Biochemist: The target is an L,D-TPase catalytic domain-containing protein from Gallaecimonas.

Target sequence: MRHVLFALLLAHCSFLAKGAATLPADATQLVLVTTTDWQQSQGQLQTFIRQDGQWLPGPLSTPVSLGRSGLAWGLGLYPSQPQAPQKVEGDGKTPAGIFSLGTAFGYASRLDSALPYLASTAGDYCMDVPDSPYYNQLVNADRLGKAAVAGSTEPLRLDLKTPGDMRYQRAIVVHHNPANSPNAGSCIFLHQWRAQGVTTSGCTAMAPDAMAALARWLDPAKAPLLVVMPKPEYRRLASTLALPRLP

Starting minibinder: MTKEELYEKIYKEIFKEFKKAYKKADISEKLKLKRKYYKIAKDLFKKLFPKGSQREFINFMPIF

Predicted starting complex, target first:
Amino acid sequence: MRHVLFALLLAHCSFLAKGAATLPADATQLVLVTTTDWQQSQGQLQTFIRQDGQWLPGPLSTPVSLGRSGLAWGLGLYPSQPQAPQKVEGDGKTPAGIFSLGTAFGYASRLDSALPYLASTAGDYCMDVPDSPYYNQLVNADRLGKAAVAGSTEPLRLDLKTPGDMRYQRAIVVHHNPANSPNAGSCIFLHQWRAQGVTTSGCTAMAPDAMAALARWLDPAKAPLLVVMPKPEYRRLASTLALPRLP
Amino acid sequence: MTKEELYEKIYKEIFKEFKKAYKKADISEKLKLKRKYYKIAKDLFKKLFPKGSQREFINFMPIF
Repeated sequence: MRHVLFALLLAHCSFLAKGAATLPADATQLVLVTTTDWQQSQGQLQTFIRQDGQWLPGPLSTPVSLGRSGLAWGLGLYPSQPQAPQKVEGDGKTPAGIFSLGTAFGYASRLDSALPYLASTAGDYCMDVPDSPYYNQLVNADRLGKAAVAGSTEPLRLDLKTPGDMRYQRAIVVHHNPANSPNAGSCIFLHQWRAQGVTTSGCTAMAPDAMAALARWLDPAKAPLLVVMPKPEYRRLASTLALPRLP
Repeated sequence: MTKEELYEKIYKEIFKEFKKAYKKADISEKLKLKRKYYKIAKDLFKKLFPKGSQREFINFMPIF
């Protein structure tokens, strides 16, 4: 009788443990960013489309530059892993994990994209000051006043700060730290690089043509996901979450 | 109080509830929560600013 009760409890615990998260079926676009390890600031972006439960290669494969100090676990859709570095504000690291994507923004009045789009103005900032009530949010100084953007280092019009800076000509918000926890990192985007090999403070940067192609391809109706992690971590997770296989 | 101040006051309470639920949710529940709270915020915005544009809404919506 004791062994039968123990076996039933183990079966119930195993059943409850098998309740671990899976990707939503309506998530049919995936953007995968990988590096060889946690310290690399250069990586590869690959796109995938899910059809009939299978991930197939998408149209884009391109080099990317990442945070100058590599990767750290971010706050996204997948639980942080306590044995690896955790992202903090100002650490120069790109958040690793699984993320949804948000608003696109850029310099032109329109963007060829299905994403919601913010045509950036001189008053538009992302708030990267941990003490701000607007931390990790897009804010407009003309609407909220200059105090709302005080201390931000992230104007969305980089070209007005520095002529010829096309990094935010096309950008997409990555939903790192959506709870806006202070000091957990902020203002993470996919955007254009200044040049190949030039690292970021935590964003993922690519060639302008690649960024334009990505923005054209992404569709909110397909619930696109961004996966960022070192290849060894990705391979460990891919079978569990039914993610695209890497060769 | 202005409509903008009222929006921000109500949005702050909406976001507080989002944070509580988001912490406890698994990956698929997190996506559903983001969609749910995006809609709630958009509906609030349209109620207070019925002629407001998509761009104005994005300026009132932090990252969801």

All structures and binding effects discussed here are computed predictions, not measurements.

What does I27->K + R35->W do to the binder?

Structural biologist: Predicted affinity decreases sharply. In the parent, binder I27 rests against target A21 and L77, and R35, also on helix 2, forms a salt bridge with target D26. The candidate cannot be placed reliably on the target, and either mutation could be responsible.

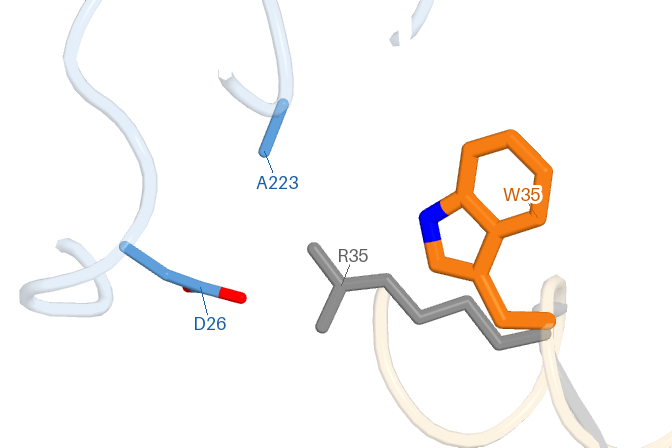
R35->W overlaid on the parent's pose near target D26 and A223, with the old side chain gray, the new one orange and target residues blue. Only one of the repeated predictions is pictured each time, with dashes for its possible hydrogen bonds; the discussion ignores those that don't recur across predictions.

Biochemist: What about R55->K, on helix 3?

Structural biologist: Predicted affinity decreases. Lysine keeps the contact with target L118 but loses arginine's salt bridge to target D124 and hydrogen bond to the target's A119 backbone. Arginine's broader guanidinium group probably reaches both more easily. Binder S28 also leaves target P24.

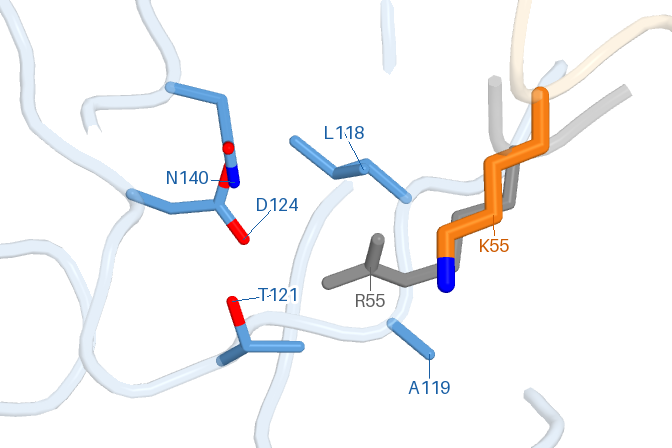
R55->K with target L118, A119 and D124.

Biochemist: And Y22->E + F64->N?

Structural biologist: There is a large decrease in predicted affinity. Binder Y22, on helix 1, normally lies against target P178 and hydrogen-bonds to the target's G76 backbone, while the backbone of binder F64 bonds to target H175. Removing aromatic surface may hurt, but no dependable pose emerges to show how.

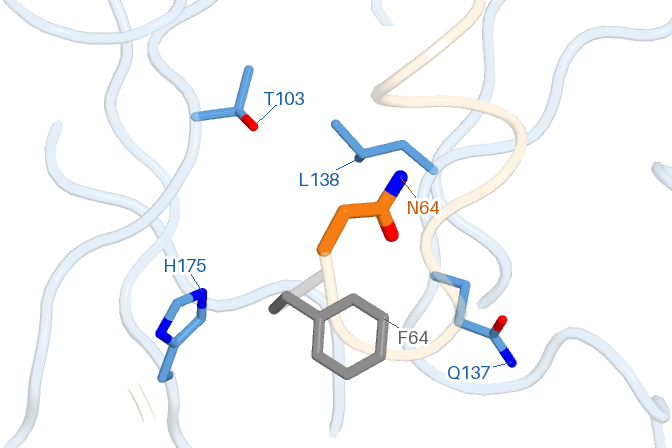
F64->N with target T103, Q137, L138 and H175.

Biochemist: How does Y22->F + L31->D fare?

Structural biologist: Predicted affinity decreases steeply, and the binding position becomes uncertain. Phenylalanine lacks the hydroxyl for bonding to target G76, while aspartate puts charge where binder L31 meets the nonpolar target P24 and L77. Either could be costly.

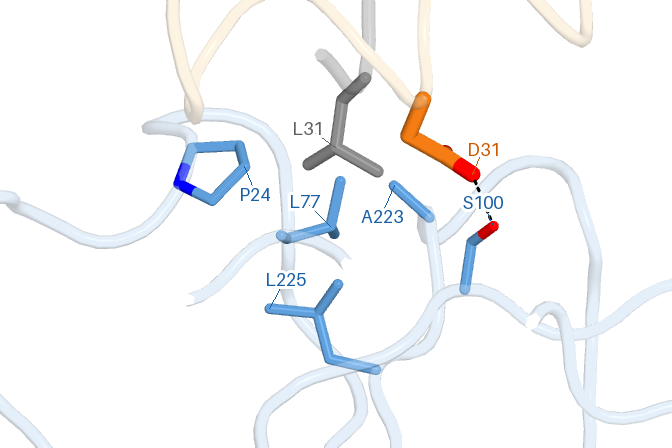
L31->D with target P24, L77 and L225.

Biochemist: What happens with L31->I + Q54->W?

Structural biologist: Again, predicted affinity decreases greatly. Isoleucine's branching may fit target P24 and L77 less well, or tryptophan may crowd a spot where binder Q54 only grazes target P116. Without a trustworthy pose, both are guesses.

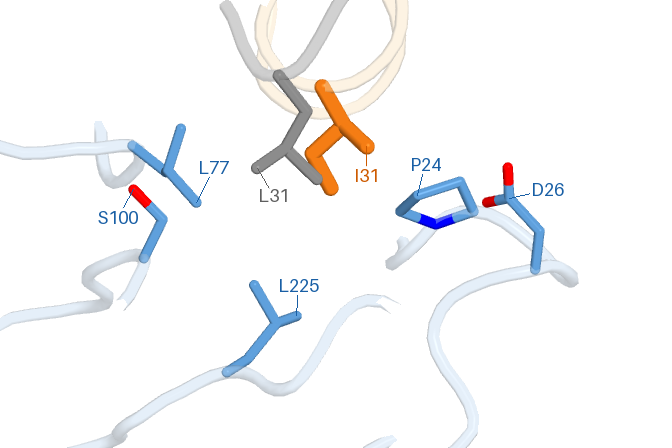
L31->I with target P24, D26 and L77.

Biochemist: And F18->I + S28->L?

Structural biologist: This candidate shows a large decrease in predicted affinity and no settled placement. In the parent, binder F18 just brushes target P178, and binder S28 sits against target P24. Leucine might be too bulky there, but these contacts explain little.

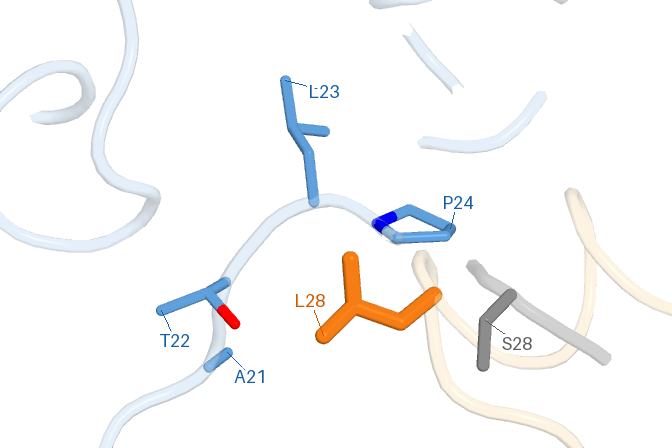
S28->L with target A21, T22, L23 and P24.

Biochemist: What does K30->I do alone?

Structural biologist: Predicted affinity decreases sharply, so the starting design remains the parent. Binder K30 lies along target L77, and the candidate has no reliable pose. That contact may need lysine's long, flexible chain more than added hydrophobicity.

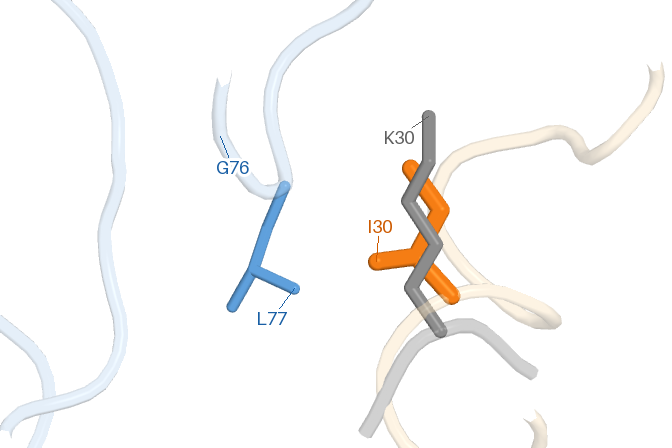
K30->I with target G76 and L77.

Biochemist: How about K34->Q?

Structural biologist: Predicted affinity increases greatly, and this candidate becomes the parent. Lysine, on helix 2, touches and hydrogen-bonds to target H175, whereas glutamine bonds to target S100. A shorter, neutral side chain that can both donate and accept hydrogen bonds seems to suit this polar patch better.

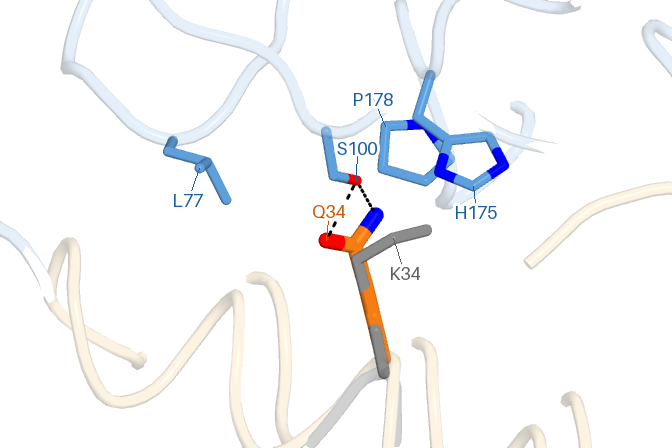
K34->Q with target S100 and H175.

Biochemist: What comes of R35->I + P62->A?

Structural biologist: Predicted affinity is essentially unchanged, and the parent stays. The salt bridge to target D26 disappears, as does the contact between P62, in the binder's tail, and target Q137. Neither replacement finds a lasting partner. Both interactions look dispensable here, although a new contact between binder L31 and target L77 may compensate.

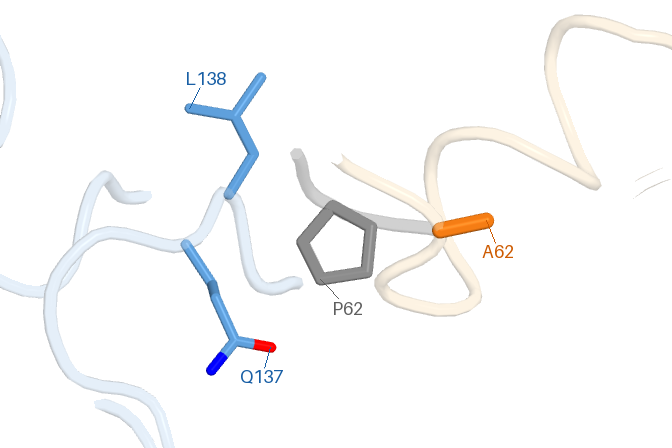
P62->A with target Q137 and L138.

Biochemist: And P62->F + I63->F?

Structural biologist: Predicted affinity holds about level, so neither mutation is kept. Binder F62 adds target Y134 and V139 to proline's contact with Q137. Binder position 63, however, gives up target N136, Q137 and V173 and merely skims H175. The gain and loss may cancel.

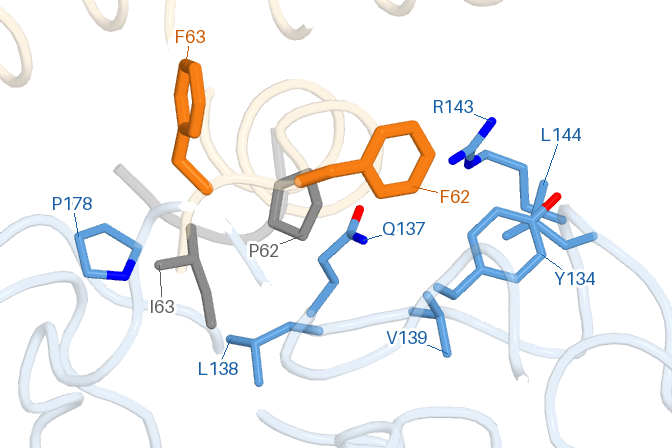
P62->F + I63->F with target Y134, Q137 and V139.

Biochemist: What about K23->H + I27->R?

Structural biologist: The pair brings a large decrease in predicted affinity. Binder position 23 is peripheral before and after. Binder I27 contacts target A21, L77 and Y78, but arginine retains only L77. Charge probably suits this largely nonpolar patch poorly, though the mutations are not separated. New salt bridges elsewhere, to target R143 and D124, do not rescue the candidate.

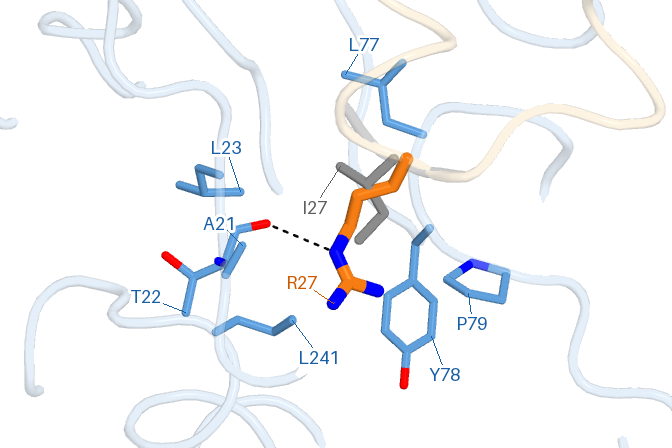
I27->R with target A21, L77 and Y78.

Biochemist: How does F18->D + Q54->H turn out?

Structural biologist: Predicted affinity decreases steeply. In this parent, binder F18 and Q54 lean on target P178 and P116, respectively. Aspartate makes no persistent contact, and histidine only grazes target P116 and Y117. Hydrogen bonds to target Y134 and H175 also vanish elsewhere. Losing an aromatic ring against proline plausibly contributes.

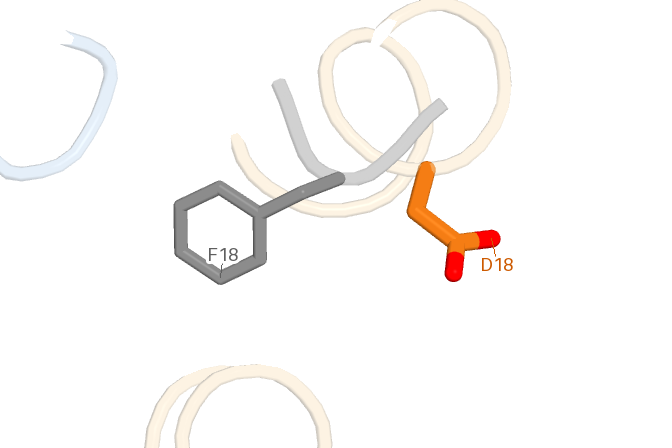
F18->D with the old binder overlaid on the new pose and no target residue near enough to draw.

Biochemist: And I27->M + I63->P?

Structural biologist: Predicted affinity increases, and both mutations enter the parent. Methionine keeps target A21, L77 and Y78 and also reaches T22, L23, I98 and L241. Proline gives up target N136, Q137 and V173, only brushing H175. Methionine's flexible, nonpolar reach is the likelier benefit, but no candidate isolates it.

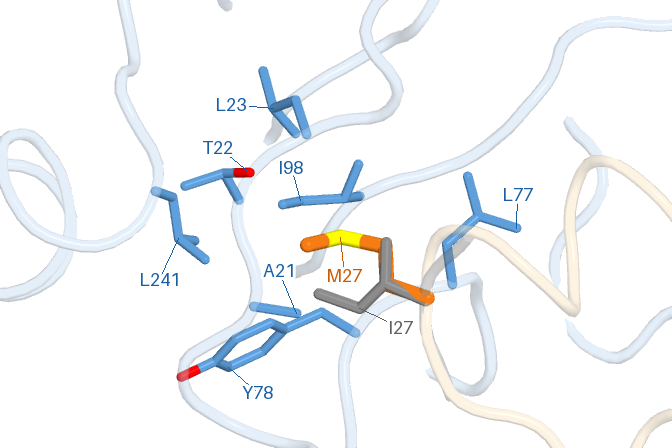
I27->M with target T22, L23, L77, Y78, I98 and L241.

Biochemist: What does Q54->E + P63->Q do?

Structural biologist: It increases predicted affinity and becomes the parent. Binder Q63 settles against target Q137, while E54 loses glutamine's contact with target P116. Elsewhere, binder K30 gains a hydrogen bond to the target's G76 backbone, and the binder's F60 backbone gains one to target R143, though some contacts with target T103, L118 and H175 go. The benefit may come from this wider rearrangement.

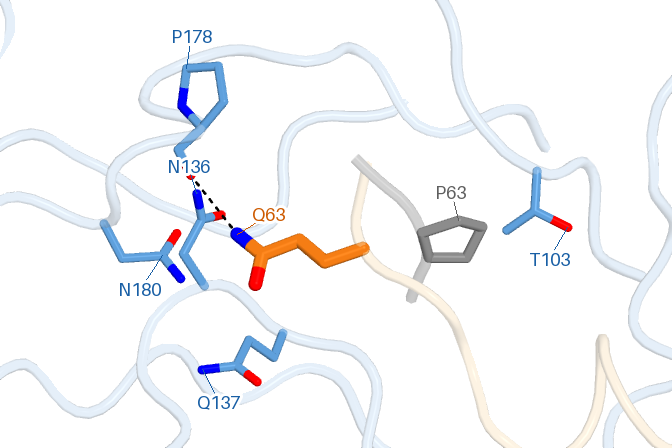
P63->Q with target N136 and Q137.

Biochemist: And M27->R + K30->G?

Structural biologist: Predicted affinity decreases sharply, so the parent stays. Of methionine's target partners, now T22, L23, L77 and Y78, arginine keeps only L77. Glycine loses the bond to target G76, hardly reaches L77 and may loosen helix 2. Both losses fit the earlier results at these positions.

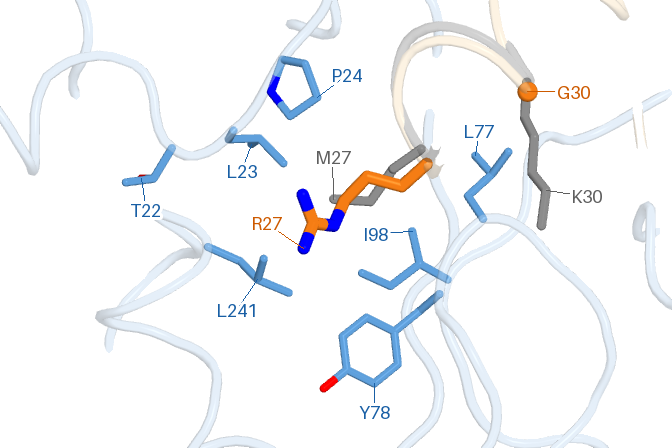
M27->R + K30->G with target T22, L23, L77 and Y78.

Biochemist: Which design comes out best overall?

Structural biologist: The one carrying I27->M + K34->Q + Q54->E + I63->Q. Its predicted affinity is far above that of the start, and its interface is modelled with confidence.

Final sequence: MTKEELYEKIYKEIFKEFKKAYKKADMSEKLKLQRKYYKIAKDLFKKLFPKGSEREFINFMPQF

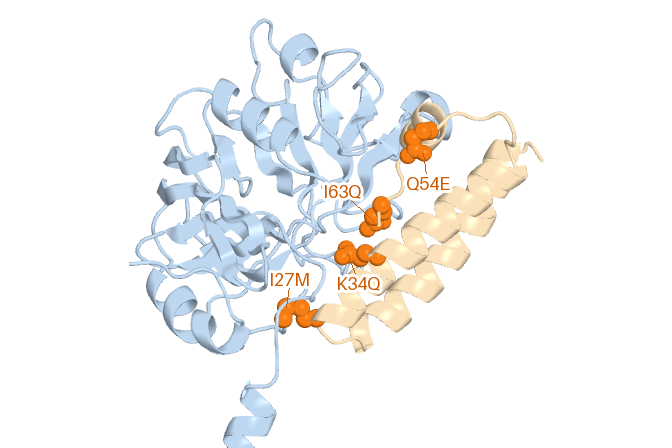
The whole final complex, with the target pale blue, the binder pale orange and side chains that differ from the start as orange spheres.

Biochemist: So what does this target want from a binder?

Structural biologist: On binder helix 2, the predictions favor a neutral amide at 34, bonding to target S100 and, in the final model, H175. That is the only gain traced to a single mutation. They also favor a flexible, nonpolar side chain at 27 against target L23, L77 and Y78, with lysine retained at 30 and probably leucine at 31.

On binder helix 1, aromatic F15, F18 and Y22 cover target P178 to N180, though none is tested alone. On helix 3, arginine is favored over lysine at 55, even though its final partner is the target's S109 backbone. In the binder's tail, the unmutated M61 spreads across target L118, D124 and L138 to N140, while positions 62 and 63 appear tolerant.

The predictions argue against positive charge at binder position 27, shorter side chains at 30, and acidic residues at 18, 22 or 31, with the caution that most of this evidence comes from paired mutations.